Fitting a helical minibinder to an actinomycete monooxygenase

How can a small protein cover a greasy surface without stranding the charges around it? This site on an antibiotic biosynthesis monooxygenase from Actinomycetes mixes leucines, valines and aromatic rings with arginines, glutamates and glutamines. Burying the nonpolar groups is generally favorable, but a polar group that loses its water needs a new partner.

The target sequence is: MSDRKSVMIRRYRMEGSMDELMRTVDVQFARQIEAMGGGASAAAVQVPPGIVSYQAVRTGPDTLLTITVFESAVHLERAQQGARQIRESLAAFAVEEVDTISGEVVISRATSAALDPVRP

The 94-residue starting binder is: DRERRRERRRRRYEKFIKLFAKKLRKVLRRERRRIRRARDEDGRRRLERKIKFAVSAFLIAFDMAFALAVDSDDEDNVERSAANFINFFKSLIR

Folding the sequences together gives this model.
């Protein structure tokens, strides 16, 4: 059975400053990676086991999407299950997830430049 | 034992999700009460914006945050991770 990578794309509509939001998210990622024993340099590039890559992409003044490539369909399935439970808890606050797209990665190519971090 | 590792990680993930959701609901109930008791419209709107901001930050980080939370084989790490993400959420709505 093939253990192919899978991708999840989530699209969001946000309120407030997009720049502040992205800085806040990035700082939290760095703190969590450092807490796992990584140095400051590792905190800029690491993703946890189960994830191949993560990108947050600004698509408009109040819209963005996230692209998470998982190591396998099992990792994707766990993320989907967790997302459902958490969204139920957040439903009262009317946060809008506009769209969710997922699928299997069937072609993958990258250069080492993909390891260069982008910080807000 | 690969199978046993997978099962342990799955159980840790499920435990994290339950614990985090329970703590999150408690925080959100408290913040809803604060909104209802806000002194004026500006105060209420400010609280609502802070909560939406914190929710947005968490949802955007969700897939990475969960992987970070359950990476360890340490059961105590699951509880620490859930607490850490709750504290992060709370700091955004101060």

All structures and outcomes here are computed, not measured, with shifts in binding read from how a predictive model rates each variant's interface.

Each mutant is built on the incumbent, the best design so far, and compared with it. Changed residues belong to the binder, and the residues they touch belong to the target. Binder positions up to 35 lie in the first helix, 51 to 68 in the second, 71 and 72 in a loop, and 81 to 92 in the third helix.

1. What do Val55→Phe, Ala57→Leu and Asn84→His do? Val55 rests on the target's Leu90, Ala57 grazes Leu21 and Val25, and Asn84 has no steady partner. The predicted loss is large, and the starting design stays. No reliable bound arrangement emerges, perhaps because two bulkier side chains crowd the second helix off the surface.

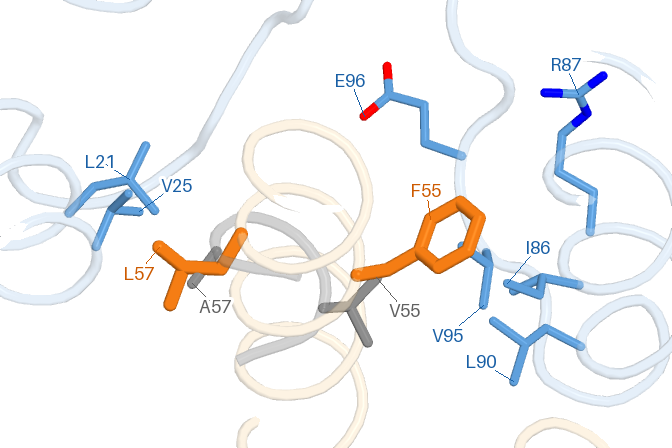
Val55→Phe and Ala57→Leu near the target's Leu21, Val25 and Leu90, with old side chains gray, new ones orange and target residues blue. Throughout, dashed lines are the polar contacts of just the one model drawn; the discussion ignores those that don't recur across predictions.

2. How does the binder take Lys52→Arg, Ile60→Glu, Asp63→Glu and Phe88→Leu? Lys52 hardly reaches the target, while Ile60 nestles among Tyr12, Leu21, Met22, Val25 and Leu64. Asp63 forms a salt bridge with Arg10, and Phe88 covers Thr24 and Gln28. This mutant ranks far lower and cannot be placed with confidence. A carboxylate in the greasy pocket around position 60 is the likeliest culprit.

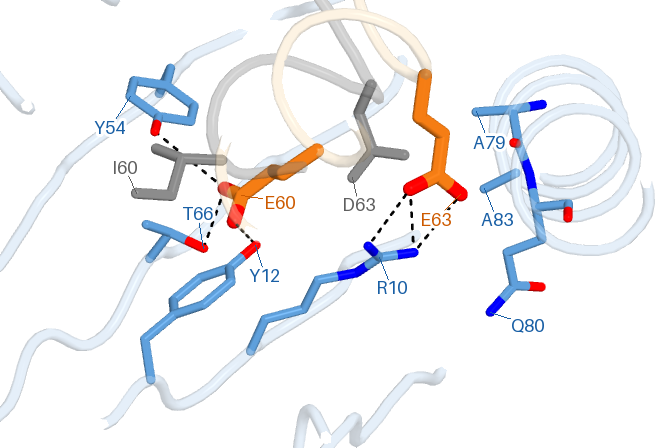
Ile60→Glu and Asp63→Glu with the target's Arg10, Tyr12 and Tyr54.

3. What follows from Lys22→Arg, Ser56→Leu and Phe85→Asn? Lys22 makes no lasting contact, Ser56 touches the target's Leu21, and Phe85 leans on Gln32. Computed binding goes up, and all three changes enter the incumbent. Leu56 reaches Tyr12 and Met14 as well as Leu21, and Asn85 hydrogen-bonds to Gln32. Both plausibly help by matching their surroundings, one nonpolar and one polar.

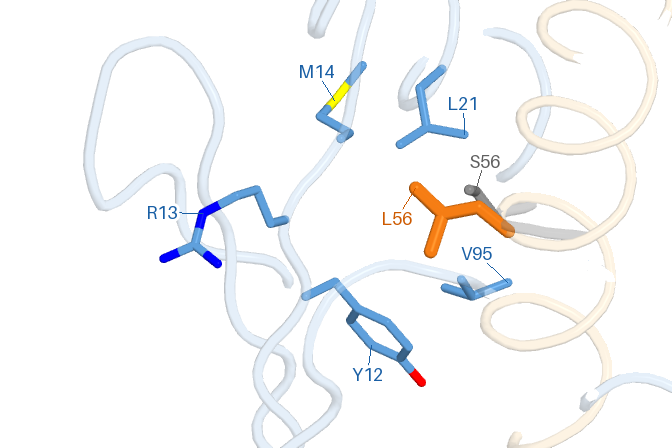
Ser56→Leu beside the target's Tyr12, Met14 and Leu21.

4. Where do Phe20→Tyr, Arg25→Glu, Ile35→His and Leu59→Arg lead? Phe20 lies against the target's Ile86, Arg25 hydrogen-bonds to Ser89, Ile35 brushes Phe93, and Leu59 meets Arg87 and Leu90. The predicted effect is negative. Arg59 finds a salt bridge with Glu97 but sits near the like charge of Arg87, and the other three positions have no steady contact. These costs may outweigh the new bridge.

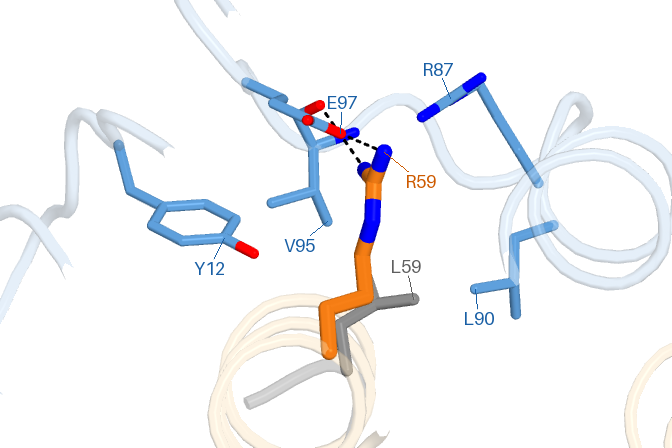
Leu59→Arg among the target's Arg87, Leu90 and Glu97.

5. What about Lys18→Gln, Leu24→Trp and Ala61→Leu? Lys18 skims the target's Gln85, Leu24 touches Leu90, and Ala61 sits by Gln28 and Gln32. The mutant ranks lower. Trp24 gains no partner, while Leu61 spreads over Val25, Gln28 and Phe29. Hydrogen bonds to Ser89 and Gln32 disappear elsewhere, suggesting that the added bulk shifts the helices.

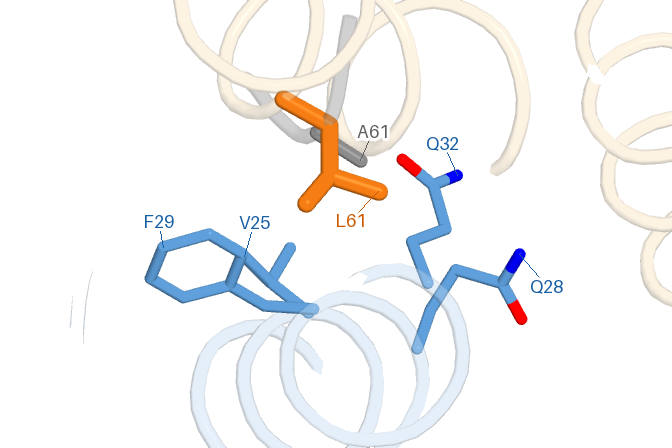
Ala61→Leu against the target's Val25, Gln28 and Phe29.

6. What comes of Ala21→Leu, Leu28→Ala, Asp71→Leu and Phe88→Leu? Ala21 is only just within reach of the target's Ile86 and Ser89, and Leu28 covers Leu90 and Phe93. Asp71 pairs with Arg78, and Phe88 lies on Thr24 and Gln28. The result is a predicted gain, and all four are carried forward. Leu21 meets Gln85 and Ile86, Leu71 meets Pro49, and Leu88 moves to Arg31 and Gln32. Ala28 keeps Phe93, and its small size may let the binder's Glu31 and Arg32 settle on that loop, though no change is tested alone.

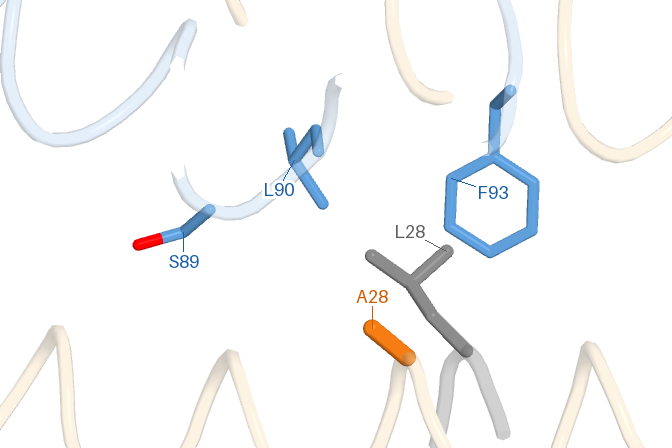
Leu28→Ala near the target's Leu90 and Phe93.

7. How do Leu21→Ser, Ala28→Glu, Arg32→Glu and Ala61→Ser fare? Leu21 contacts the target's Gln85 and Ile86, Ala28 and Arg32 share Phe93, and Ala61 faces Phe29. Computed binding goes down. Ser21 makes only glancing contact, Ser61 stays on Phe29, and both glutamates lie against Phe93. Two neighboring negative charges beside a nonpolar ring probably cost more than they return.

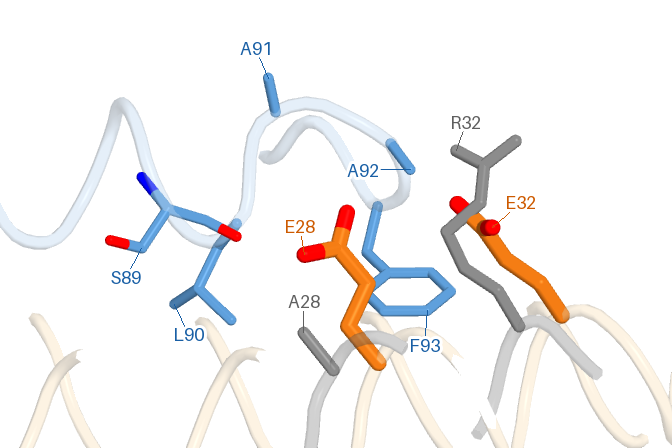
Ala28→Glu and Arg32→Glu by the target's Ala92 and Phe93.

8. What happens with Leu21→Phe, Phe53→Leu, Ile60→Phe and Leu88→Phe? The old residues touch, in turn, the target's Gln85 and Ile86; Glu20, Leu21 and Thr24; the Tyr12 pocket; and Arg31 and Gln32. A predicted loss follows. Leu53 gives up Thr24, and Phe88 returns to Thr24 and Gln28. Phe60 reaches further, to Met22 and Thr66, but the binder loses hydrogen bonds to Gly82 and Ser89, so the ring may be too large to seat comfortably.

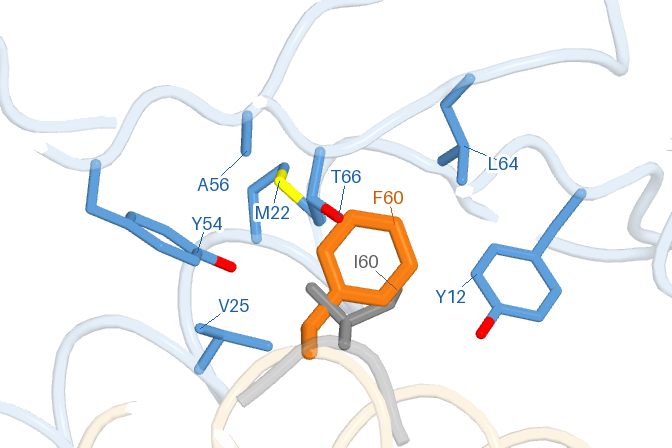
Ile60→Phe among the target's Tyr12, Met22, Val25 and Leu64.

9. What is the effect of Val55→Tyr and Leu88→Met? Val55 fits against the target's Leu90, Phe93 and Val95, and Leu88 against Arg31 and Gln32. The predicted effect is negative. Met88 touches only Gln28. Tyr55 keeps the same partners, but three other binder residues lose contacts along the Ala92 to Val95 loop, as though the ring props it away.

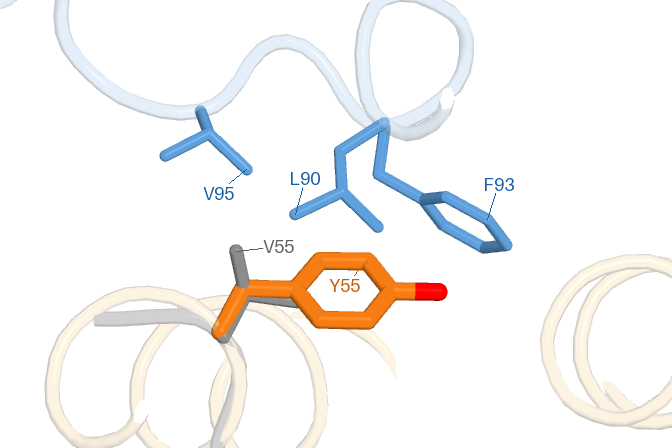
Val55→Tyr with the target's Leu90, Phe93 and Val95.

10. How does the interface respond to Lys52→Glu, Leu59→Phe, Phe62→Tyr and Leu92→Ser? Lys52 touches the target's Val95, Leu59 spans Ile86 and Val95, Phe62 rests on Ile86, and Leu92 on Gln28. Computed binding goes down sharply, with no trustworthy complex to inspect. Crowding at 59 or a buried hydroxyl at 62 could be responsible, but the cause is unresolved.

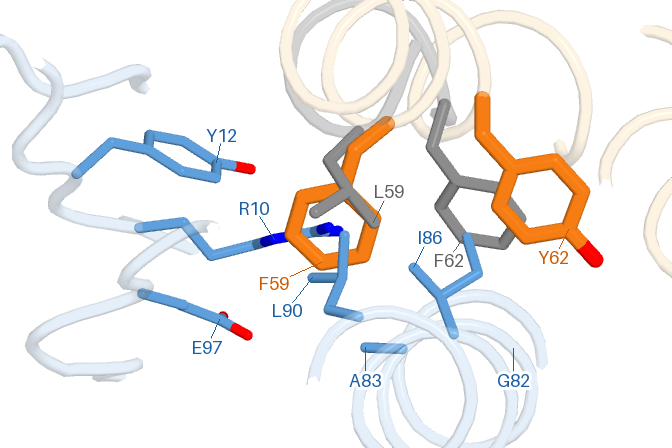
Leu59→Phe and Phe62→Tyr near the target's Tyr12, Ile86 and Leu90.

11. What do Arg32→Lys, Leu56→Ala, Phe66→Ile and Leu68→Gln bring? Arg32 lies along the target's Ala92 and Phe93, Leu56 joins Tyr12, Met14, Leu21 and Val95, Phe66 touches Ile86, and Leu68 touches Met36. This combination ranks lower. Gln68 adds a hydrogen bond to the Gln32 backbone, but Lys32 lets go of Phe93, Ile66 shifts to Ala79, and Ala56 loses Tyr12 and Leu21. The emptier patch at 56 is a likely contributor.

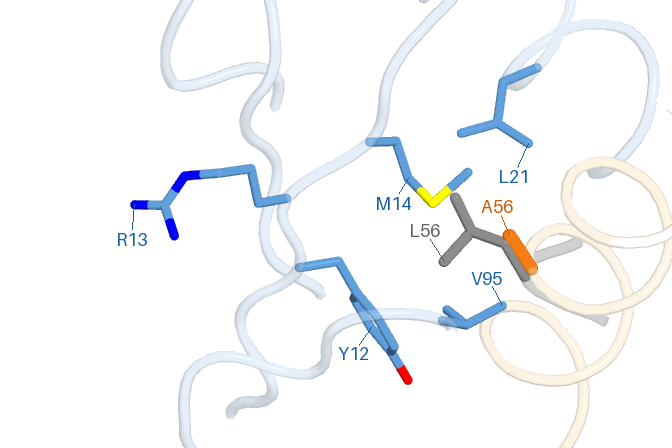
Leu56→Ala beside the target's Tyr12, Met14, Leu21 and Val95.

12. What if the changes are Leu59→Asp and Ala61→Ser? Leu59 contacts the target's Ile86 and Val95, and Ala61 contacts Phe29. The pair gives a predicted loss. Asp59 hydrogen-bonds to Tyr12 and forms a salt bridge with Arg87, while Ser61 remains on Phe29. The new bonds may not repay the cost of stripping water from these polar groups.

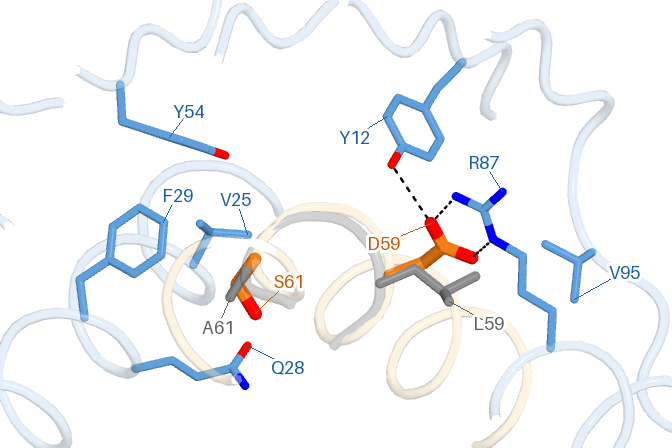
Leu59→Asp and Ala61→Ser with the target's Tyr12, Phe29 and Arg87.

13. How do Tyr13→Phe, Leu24→Ile and Phe62→Trp work out? Tyr13 hydrogen-bonds to the target's backbone at Arg78 and Gly82, Leu24 touches Ile86, Ser89 and Leu90, and Phe62 touches Ile86. Computed binding goes down. Trp62 gains a hydrogen bond to the Ala79 backbone, but Ile24 retains only Leu90 and Phe13 has no steady contact. The tyrosine hydroxyl appears to anchor that end of the first helix.

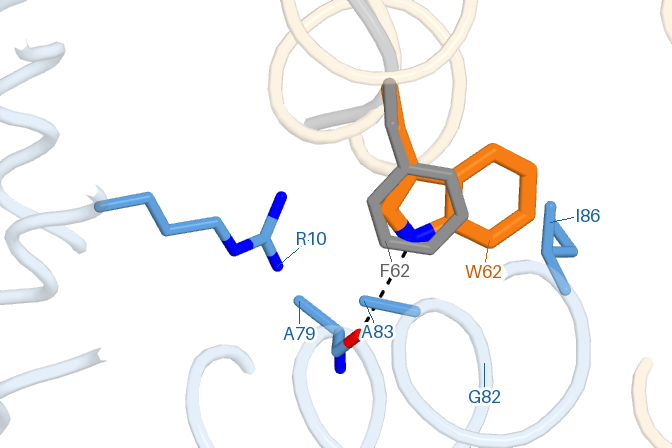
Phe62→Trp along the target's Ala79, Gly82, Ala83 and Ile86.

14. What results from Ala28→Gln, Ala57→Lys and Ala67→Ile? Ala28 sits on the target's Phe93 and Ala57 on Thr24, while Ala67 grazes Pro48, Pro49 and Ile51. The predicted effect is strongly negative. Gln28 hydrogen-bonds to the Ser89 backbone, Lys57 pairs with Glu20, and Ile67 hardly engages. Nearby contacts with Ser89, Ala92 and Thr24 are lost, so the alanines may be valuable for allowing a close approach.

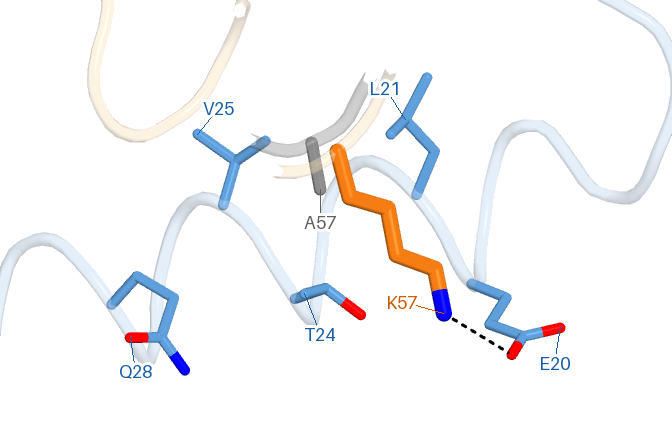
Ala57→Lys near the target's Glu20, Leu21 and Thr24.

15. Where do Val55→Trp, Phe62→Ala and Asp63→Val leave the design? Val55 meets the target's Leu90, Phe93 and Val95, Phe62 meets Ile86, and Asp63 touches Met8 and pairs with Arg10. It ranks lower. Trp55 loses Val95, and neither Ala62 nor Val63 holds a steady contact. Removing both a ring and a salt bridge probably loosens the second helix.

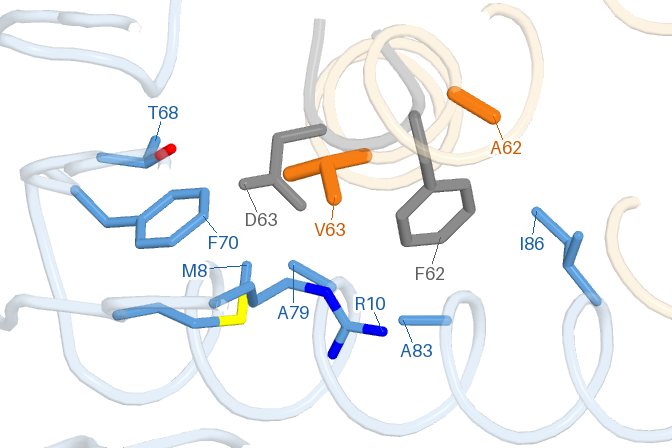
Asp63→Val and Phe62→Ala with the target's Met8, Arg10 and Ile86.

16. What do Leu21→Ser and Ile51→Thr do together? Leu21 lies on the target's Gln85 and Ile86, and Ile51 on Phe93. The predicted effect is positive, and this becomes the incumbent. Ser21 makes a backbone hydrogen bond with Ser89, Thr51 keeps Phe93, and the binder's Ile17 and Leu59 pick up Gln85 and Leu90. A subtle reseating may explain the result, which also suggests that mutant 7 suffers from its other changes.

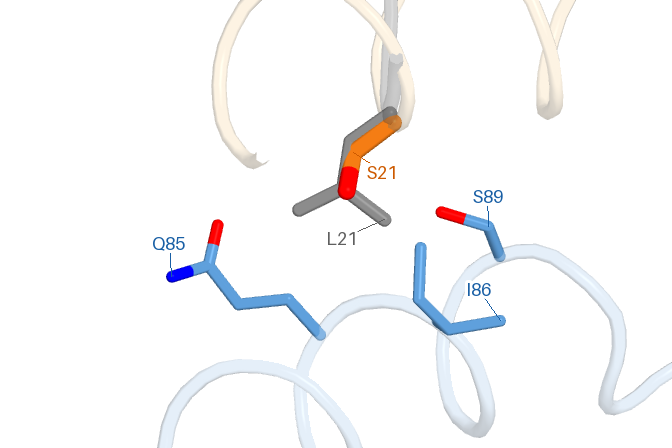
Leu21→Ser beside the target's Gln85, Ile86 and Ser89.

17. What about Ile17→Val, Phe20→Leu and Leu59→Val? Ile17 touches the target's Gly82 and Gln85, Phe20 touches Ile86, and Leu59 touches Leu90 and Val95. Computed binding is essentially unchanged, and the incumbent stays. Val17 and Leu20 keep their partners, while Val59 turns to Arg87. These positions seem to tolerate smaller side chains that remain nonpolar.

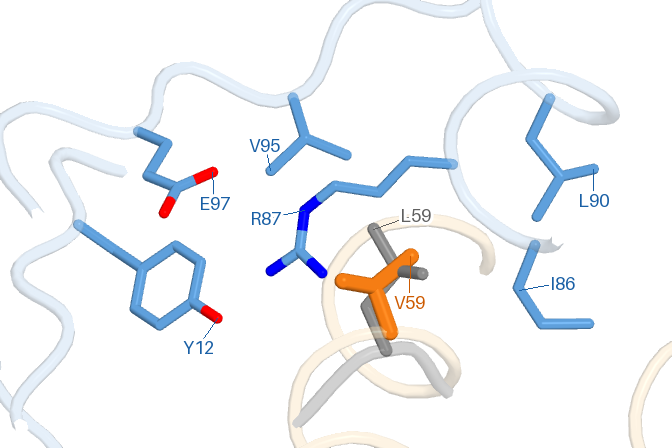
Leu59→Val among the target's Arg87, Leu90 and Val95.

18. How do Arg6→Glu, Ala28→Gln and Ser72→Ala play out? Arg6 barely reaches the target's Arg78, Ala28 rests on Phe93, and Ser72 has no regular partner. There is a large predicted loss, even though Glu6 forms a salt bridge with Arg78. Gln28 stays on Phe93, but other contacts with Ile86, Phe93 and Val95 vanish. Glutamine at 28, shared with mutant 14, is the main suspect.

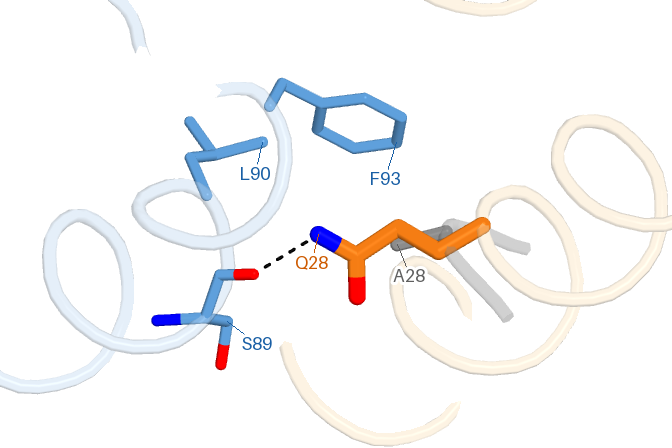
Ala28→Gln near the target's Ser89, Leu90 and Phe93.

19. What follows from Arg6→Glu, Arg25→Lys, Met64→Phe and Asn84→Val? Arg6 skims the target's Arg78, Arg25 touches Ser89, Met64 sits among Phe29, Pro48 and Tyr54, and Asn84 hydrogen-bonds to the Ala35 backbone. The mutant ranks lower. Glu6 finds no partner, Lys25 keeps Ser89, and Val84 cannot make the hydrogen bond. Phe64 trades Tyr54 for Ile33 and Val47, and the binder's Asp63 loses its bond to Tyr12, hinting that the rigid ring fits less well than methionine.

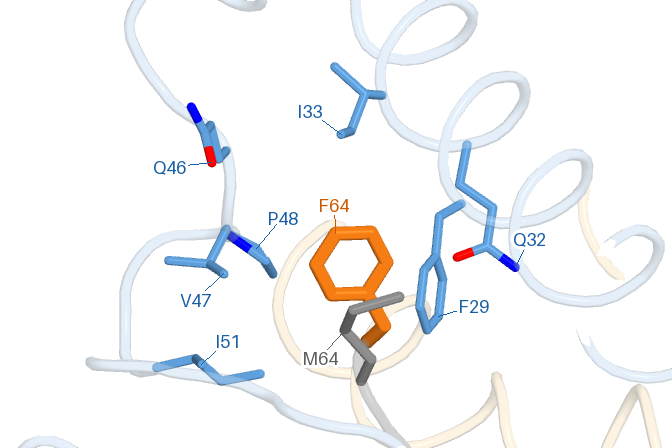
Met64→Phe among the target's Phe29, Ile33, Val47 and Pro48.

The best design overall is mutant 16, which ranks far higher than the start and has a confidently predicted interface. It carries Ala21→Ser, Lys22→Arg, Leu28→Ala, Ile51→Thr, Ser56→Leu, Asp71→Leu, Phe85→Asn and Phe88→Leu.

Its sequence is: DRERRRERRRRRYEKFIKLFSRKLRKVARRERRRIRRARDEDGRRRLERKTKFAVLAFLIAFDMAFALAVLSDDEDNVERSAANNINLFKSLIR

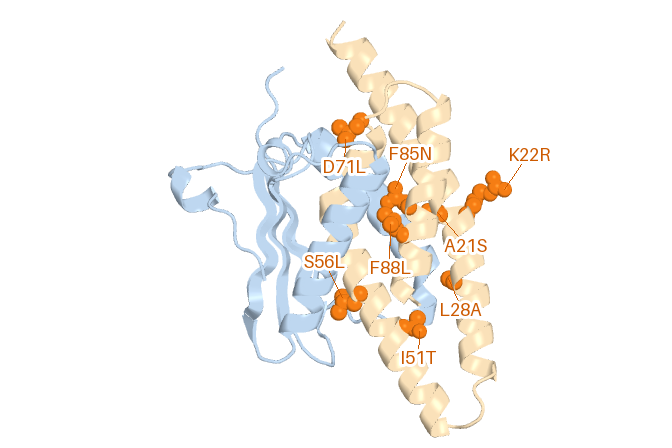
The final complex, with the target pale blue, the binder pale orange and side chains that differ from the start as orange spheres.

What does this target want? Since nearly every change comes in a group, the lessons are inferences. The predictions favor a second helix that lays medium-sized nonpolar side chains into the site: the binder's Val55 and Leu59 by the target's Leu90 and Val95, Leu56 and Ile60 by Tyr12, and Met64 by Phe29. They favor keeping the binder's Phe62 and Leu24, with a nonpolar residue at 20, over the target's Ile86, and alanine at the close approaches of 28, 57 and 61. The favored polar anchors are few: Tyr13 to the target's Arg78 backbone, Asp63 to Arg10 and Tyr12, and perhaps Ser21 to Ser89 and Asn84 to Ala35. They disfavor aromatic rings at binder positions 55 and 60, charges at 59 and 60, and long polar side chains at 28. No mutant that adds a salt bridge ranks higher, so the modelled preference is for a close nonpolar fit before any extra charge pair.